Designing a two-helix minibinder against a rhodanese domain from Candidatus Thorarchaeota

This site poses a mixed chemical problem. The target, a rhodanese domain-containing protein from Candidatus Thorarchaeota, offers small greasy patches set among charged side chains of both signs. A binder has to cover the first and pair with the second, using the same few helix faces. All structures and binding effects described here are computed estimates, and only experiments could confirm them.

Target sequence: MVDGSNLAYHLAPSGIPRVRNLIVGYQSLTKAGYRVITVISAALSHNIDQPDVLQGLIDRGQVIKAESGTNDDLTIIRIAQRDNADIVSNDRFLEWRDRYPWLESRLKRYRMTPSGLILSRSLGVQQKR

Starting design, a 63-residue minibinder: MPVFTPTENMMFDVAFAYVRKRGITDPAELREIVRRHYVAFLGTEDDRRIDQLHARLIAALRQ

Co-folded model of the target and the binder:
């Protein structure tokens, strides 16, 4: 499962979130054999560079929009818990670690490369500075 | 007839779902939607491929 708001803002020029990041992430992870669901904040729909493309991804069920007035981190955590899914995000979810200690083993960081999204090795990345 | 890549096929499926749900039929509007989706998925603006995908979209909407 992908933290879509984190991914959309990743290295975005001028701070404008990019729908292409969601597309590349989905394709890279699908090619790697994952079943991919992406969760976004309700606010992302208003800030994204191409709102009509994002809406198409929502209409197809590739992207799930968190309900307005809900915390999107909590929505991500609850869906991941329900589905026993890993969470793809560069956010550390520090405020949630005490309540949901399983996050440590399921959180996967990523890098965006010219060839697509690559998941970081959790042990090597966590132990290296 | 053209052979489309997996990325182009995914772009097409997303664009088709978008336009079908909204009942968009104007050919110029459809081409602009295809162009925006193509740029989002492929990162480039290849007018030949966009025109091919636009023609595919029109044909699919007739069915």
């Amino acid at each position: 499962m992908v933290d879509g708001s984190n991914l959309a803002y990743h290295l975005a020029p001028s701070g404008i979130p990019r729908v292409r990041n969601l597309i590349v992430g989905y394709q890279s992870l699908t090619k790697a054999g994952y079943r991919v669901i992406t969760v976004i904040s309700a606010a992302l729909s208003h800030n994204i560079d191409q709102p009509d493309v994002l809406q198409g991804l929502i209409d197809r069920g590739q992207v799930i929009k968190a309900e307005s007035g809900t915390n999107d981190d909590l929505t991500i955590i609850r869906i991941a818990q329900r589905d026993n899914a890993d969470i793809v995000s560069n956010d550390r979810f520090l405020e949630w670690r005490d309540r949901y200690p399983w996050l440590e083993s399921r959180l996967k960081r990523y890098r965006m490369t010219p060839s697509g999204l690559i998941l970081s090795r959790s042990l090597g990345v966590q132990q290296k500075r | 007839m053209p052979v489309f890549t997996p990325t182009e096929n995914m772009m097409f499926d997303v664009a088709f779902a978008y336009v079908r749900k909204r009942g968009i039929t104007d050919p110029a509007e459809l081409r602009e939607i295809v162009r925006r989706h193509y740029v989002a998925f492929l990162g480039t603006e290849d007018d030949r491929r966009i025109d091919q995908l636009h023609a595919r979209l029109i044909a699919a909407l007739r069915q």

On the target, the greasy surface comes mainly from I23, Y26, V53 and L57, and the charges from R20, D52, D59 and R60. The starting binder meets them with two helices. In helix 1, T7 hydrogen-bonds to the target's Q27, M10 covers Y26 and Q27, V14 lies against G56, L57 and R60, and K21 and R22 form salt bridges with D59. In helix 2, R36 pairs with D52, H37 and A40 rest on V53, and F41 reaches I23. The backbones of A40 and F41 also hydrogen-bond to the target's R20. This starting design is the first template, the design that each trial modifies.

Trial 1. The mutation is A40Q, in helix 2 of the binder. It is predicted to weaken binding greatly, so the template stays as it is. A40 is a small residue resting on the target's V53, while its backbone hydrogen-bonds to R20. With Q40 the model no longer places the interface with confidence, so no new contacts can be read. A likely reason is that a longer, polar side chain does not suit the space beside V53.

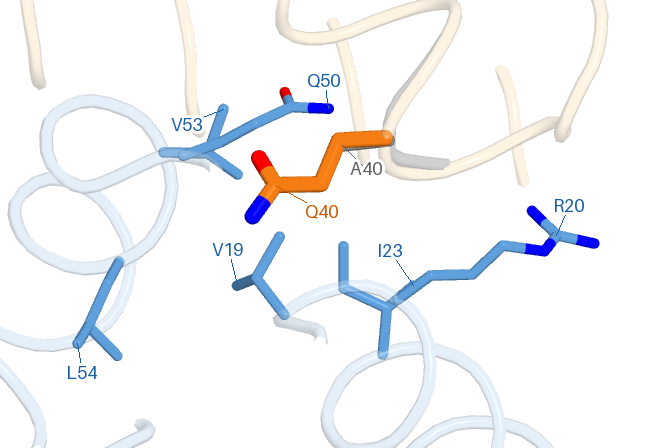
Close-up of A40Q modelled onto the template's pose, with the old side chain in gray, the new one in orange and target residues including R20 and V53 in blue. These views use one predicted model apiece and draw its polar contacts as dashes; some don't hold up in repeat predictions, and the text doesn't count them.

Trial 2. Two helix 1 mutations come together, M10F and D13E. The pair is predicted to strengthen binding, and both are carried forward. M10 touches the target's Y26 and Q27; F10 keeps those contacts and adds L57 and Q62. D13 hardly reaches R60, whereas E13 lies against it and forms a salt bridge. The longer acid probably helps by reaching the arginine, but the trial does not separate its share from that of F10.

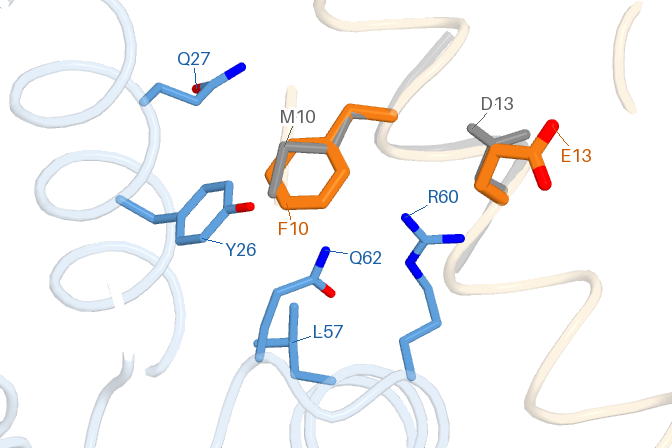
Close-up of M10F and D13E, with the target's Y26, Q27, L57, R60 and Q62.

Trial 3. The mutations are H37I and F41I in helix 2 and G43Y in the loop after it. Together they are predicted to weaken binding by a wide margin, and the template is kept. Before the change, H37 touches the target's D52 and V53, F41 covers I23 and V53, and G43 only grazes R20. Afterwards the predicted pose is too uncertain to interpret. Losing the aromatic ring of F41 may matter, but three changes at once leave the cause open.

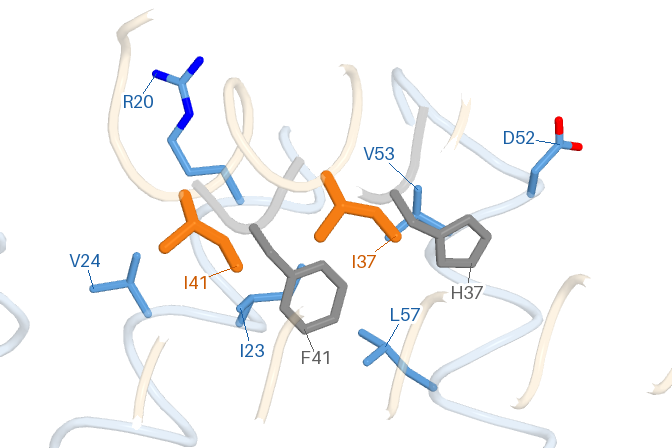
Close-up of H37I and F41I, with target residues including I23, D52 and V53.

Trial 4. M1N in the leading loop, F12V in helix 1 and V39Q in helix 2 are made together. The set is predicted to strengthen binding greatly, and all three become part of the template. The contacts do not explain this. Residues 1 and 12 have no lasting contact with the target before or after, and residue 39 only grazes R20 in both cases. The model even drops two contacts elsewhere, F10 with L57 and F41 with V53. The benefit may arise within the binder itself, but nothing here shows which mutation brings it.

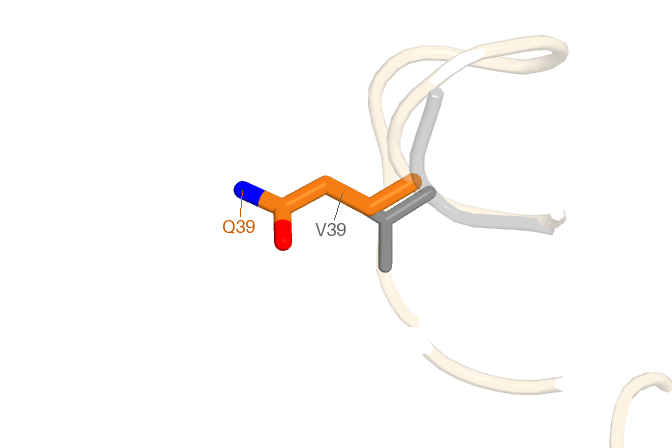
Close-up of V39Q, with no target residue near enough to be drawn.

Trial 5. The mutation is A40Y, a second test of the small helix 2 position. It is predicted to weaken binding severely, and the template does not change. Y40 actually gains contacts: it lies against the target's V19, R20, D49 and Q50, and its side chain hydrogen-bonds to D49 and to the backbone of V19 and R20. The backbone bond from residue 40 to R20 also survives. In exchange, T7 loses its hydrogen bond to Q27, and F10 leaves Y26 and Q27 for I23 and L57. The bulky ring probably costs more by disturbing helix 1 than its own contacts return.

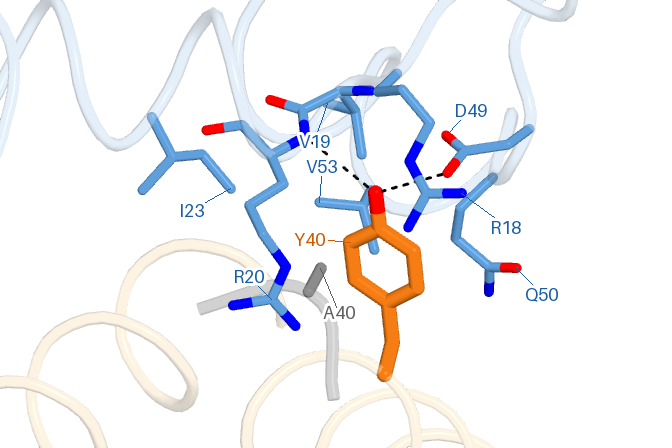
Close-up of A40Y, with target residues including V19, R20, D49 and Q50.

Trial 6. E13R and R22Y in helix 1 are combined with L42Y in helix 2. This combination is predicted to weaken binding very strongly, and it is set aside. In the template, E13 pairs with the target's R60 and R22 with its D59, while L42 scarcely meets R20. The model offers no reliable interface for the new version. E13R would set arginine against arginine and R22Y removes a positive charge facing D59, so lost charge pairing is a plausible cause, though the three effects cannot be told apart.

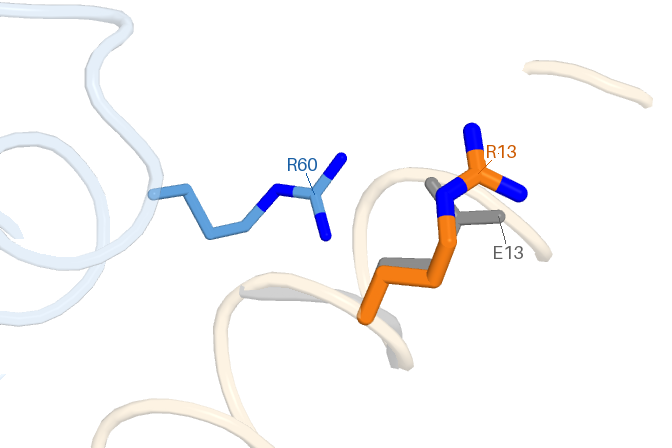
Close-up of E13R, with the target's R60.

Trial 7. The mutation is A17E, in the middle of helix 1. It is predicted to weaken binding, plainly but less drastically than a collapse of the interface would, and the template remains. A17 rests on the target's R60. E17 touches both R60 and D59, and meanwhile E13 loses its packing against R60. The new acid probably suffers from sitting beside the acidic D59 and from crowding E13 at the same arginine.

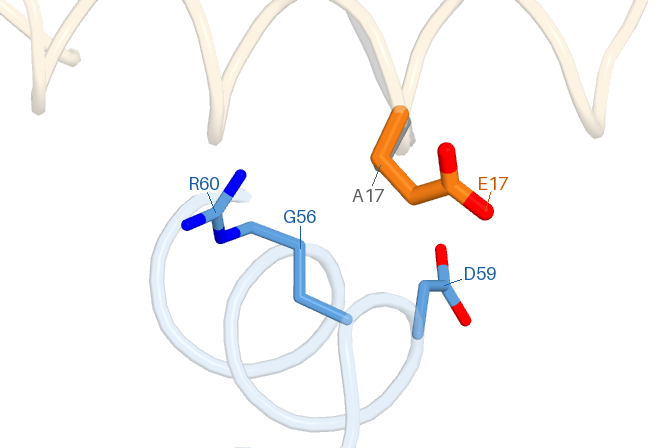
Close-up of A17E, with the target's G56, D59 and R60.

Trial 8. The mutation is V19A, in the binder's helix 1. Predicted binding is essentially unchanged, and the template keeps its valine. Neither side chain has a steady contact with the target, which fits the flat result: trimming a residue that faces away from the partner removes nothing from the interface.

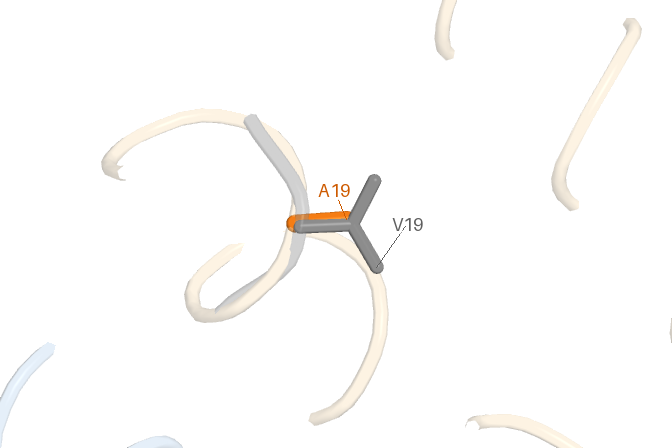
Close-up of V19A on the binder, with no target residue near enough to be drawn.

Trial 9. Three helix 2 mutations are made at once: H37I, A40R and F41M. They are predicted to weaken binding drastically, and none is kept. The template uses H37 against the target's D52 and V53, A40 against V53 and F41 against I23, with backbone hydrogen bonds from 40 and 41 to R20. No trustworthy arrangement replaces these. One likely contributor is A40R, which brings a long positive side chain close to the target's own R20.

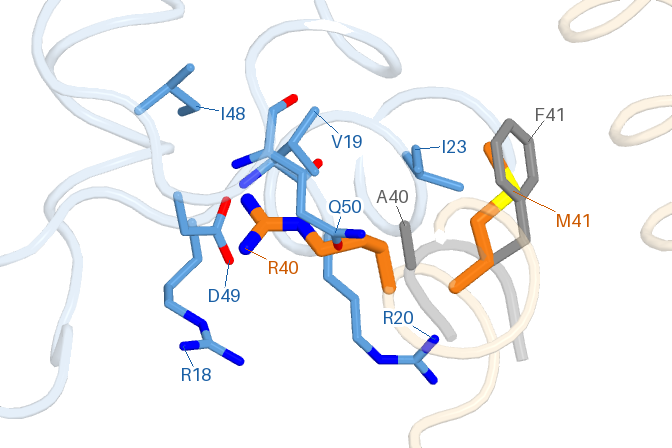
Close-up of A40R and F41M modelled onto the template's pose, with target residues including R20, I23 and D49.

Trial 10. V14Q in helix 1 is paired with F41Y in helix 2. The pair is predicted to weaken binding to a large degree, so the template stands. V14 covers the target's G56 and L57, and F41 covers I23. The resulting pose is too poorly defined to compare. Both mutations add polarity where the template places greasy side chains, which probably hurts, but the two are not tested apart.

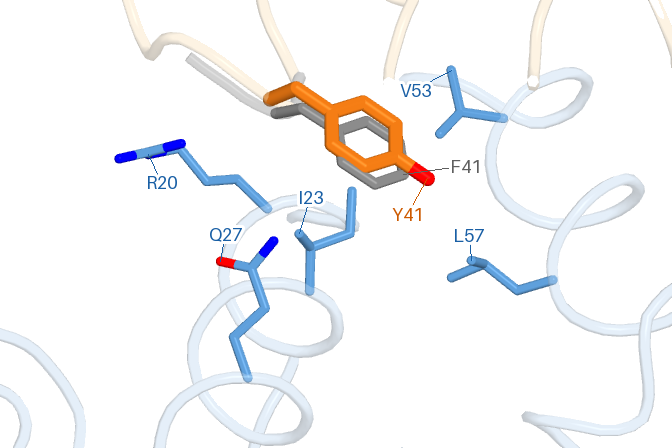
Close-up of F41Y, with target residues including R20, I23 and V53.

Trial 11. F10M, which restores the starting residue, is made with V19A, both in helix 1. Predicted binding is about level with the template, which is retained. M10 keeps the contacts with the target's Y26 and Q27 and gives up the one with Q62, while residue 19 still touches nothing steadily. Since V19A alone is also neutral, methionine and phenylalanine appear nearly interchangeable at position 10, probably because both are large and greasy.

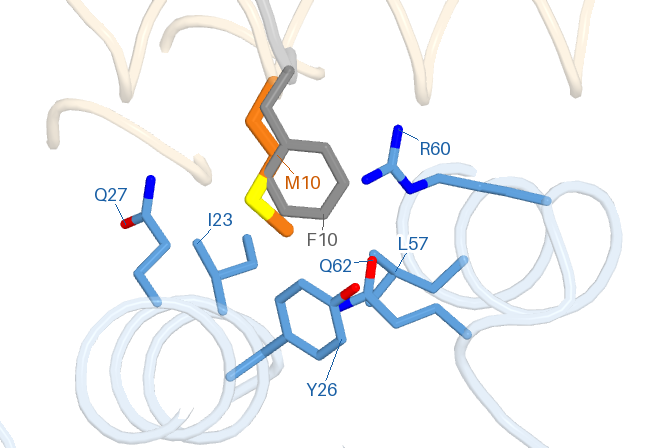
Close-up of F10M, with target residues including Y26, Q27 and Q62.

Trial 12. The mutations are A17P in helix 1 with A40M and F41H in helix 2. Together they are predicted to weaken binding profoundly, and the template is untouched. A17 lies on the target's R60, A40 on V53 and F41 on I23. The model cannot settle on an interface for the new version. Proline tends to break helices, so A17P alone could do harm, but the other two changes also fall at contact positions and the blame cannot be divided.

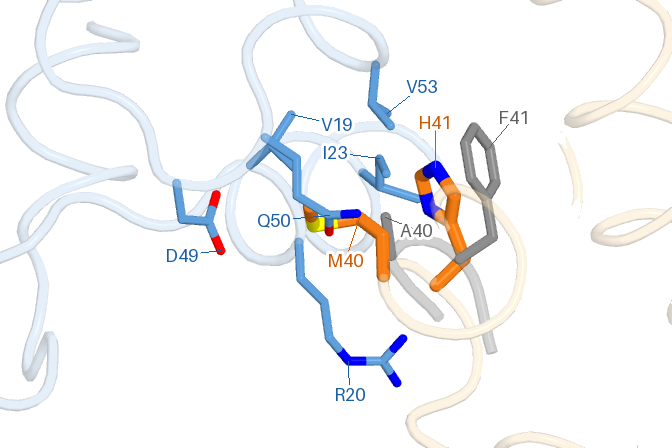
Close-up of A40M and F41H modelled onto the template's pose, with target residues including R20, I23 and V53.

Trial 13. Two tryptophans enter helix 1, as F10W and R22W. The pair is predicted to weaken binding heavily, and the template is not altered. W10 looks good by itself: it holds the target's Y26, Q27 and Q62, adds I23 and L57, and hydrogen-bonds to Q62. W22, however, gives up the salt bridge to D59 and rests on Q55 instead. The lost charge pair is a likely cause, although harm from the bulk of W10 is not excluded.

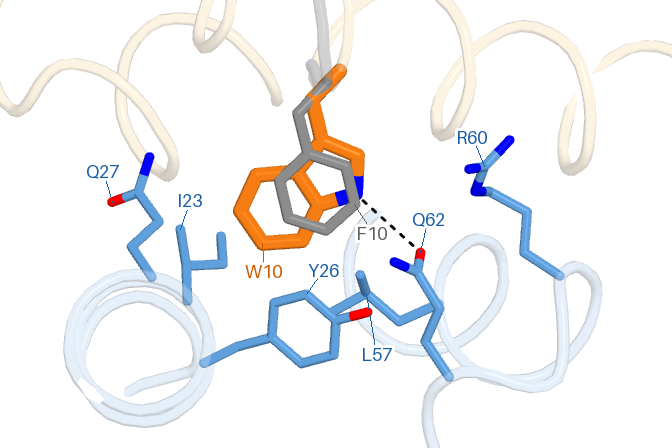
Close-up of F10W, with the target's I23, Y26, Q27, L57, R60 and Q62.

Trial 14. T7Q and E13T in helix 1 are joined by F41Q in helix 2. The trio is predicted to weaken binding very markedly, and the template holds. T7 hydrogen-bonds to the target's Q27, E13 forms the salt bridge with R60, and F41 covers I23. The new interface is left unresolved. E13T removes a charge and F41Q a greasy ring, both plausible losses, but they are not separated from T7Q.

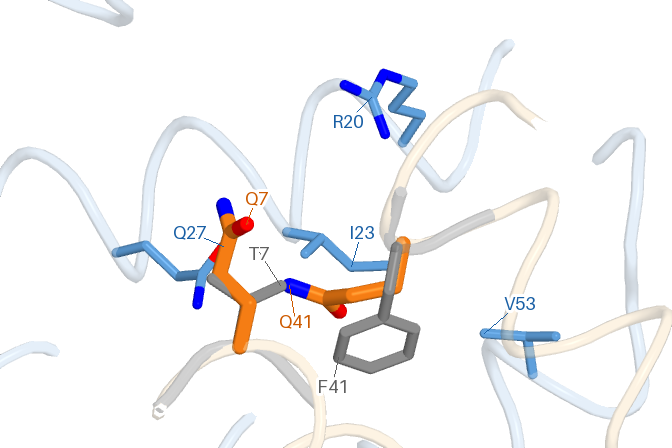
Close-up of T7Q and F41Q modelled onto the template's pose, with the target's R20, I23, Q27 and V53.

Trial 15. R22Y in helix 1 is combined with A40D and L42F in helix 2. The result is predicted to weaken binding enormously, and the template carries on. R22 pairs with the target's D59, A40 rests on V53, and L42 makes little contact with R20. Again the predicted placement is too doubtful to read. R22Y gives up a charge pair and A40D puts a charge beside a greasy valine, so either could contribute.

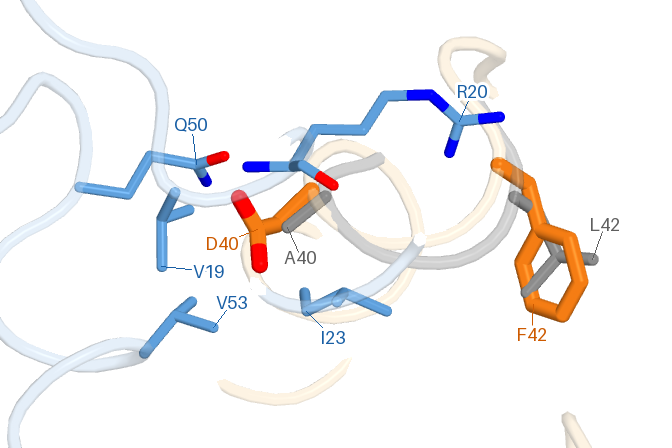
Close-up of A40D and L42F modelled onto the template's pose, with target residues including R20 and V53.

Trial 16. The mutation is H37F, in helix 2. It is predicted to strengthen binding, and F37 joins the template. Both the histidine and the phenylalanine touch the target's D52 and V53, so the list of contacts does not change. The gain may come from the greasier ring, which suits V53 better.

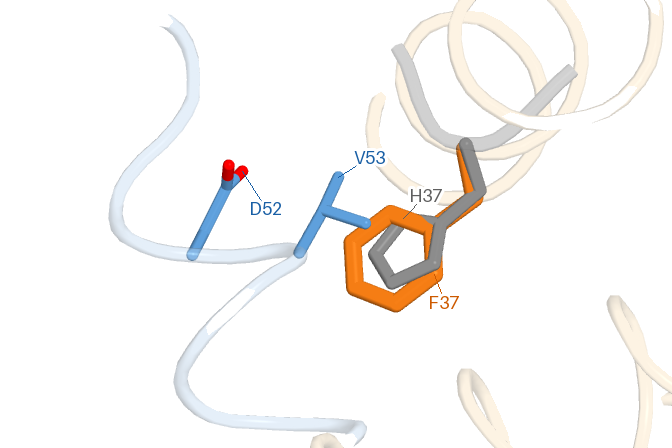
Close-up of H37F, with the target's D52 and V53.

The best design overall is the template as it stands after H37F. It differs from the start by M1N, M10F, F12V, D13E, H37F and V39Q, and is predicted to bind far more strongly.

Final design: NPVFTPTENFMVEVAFAYVRKRGITDPAELREIVRRFYQAFLGTEDDRRIDQLHARLIAALRQ

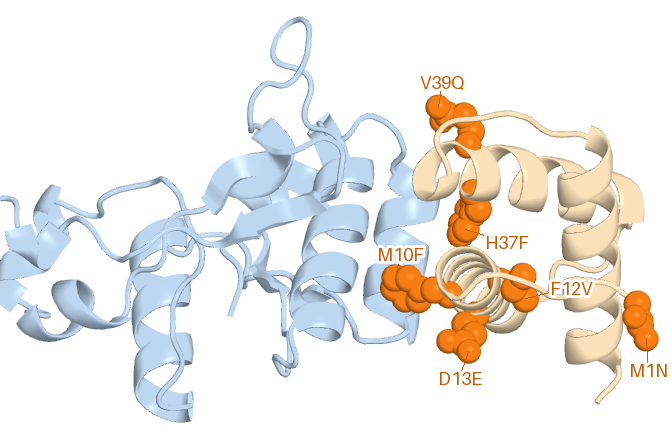
The whole final complex, with the target in pale blue, the binder in pale orange and the side chains that differ from the start as orange spheres.

Taken together, the predictions favor a binder that matches this target's charges and keeps its second helix close. Position 40 has the clearest rule: keep alanine. Glutamine and tyrosine each fail there alone, and arginine, methionine and aspartate fail in combinations. Next to it, phenylalanine at 41 covers the target's I23, and every design replacing it fares far worse, though always alongside other mutations. Position 37 favors phenylalanine against V53; isoleucine appears only in failed combinations, so it is not fairly tested.

In helix 1, the predictions favor an acid at 13 long enough to reach R60, and a positive charge at 22 facing D59, where tyrosine and tryptophan appear only in losing sets. K21 and R36, never varied, pair with D59 and D52. Position 10 wants a large greasy residue, with methionine about as good as phenylalanine. Position 17 should stay small, and glutamate there is best avoided. T7 and V14 are worth keeping for their contacts with Q27 and with G56 and L57, but their replacements were never tested alone. Finally, extra contacts are no guarantee, as A40Y shows, and mutations away from the interface can matter for reasons the contacts do not reveal.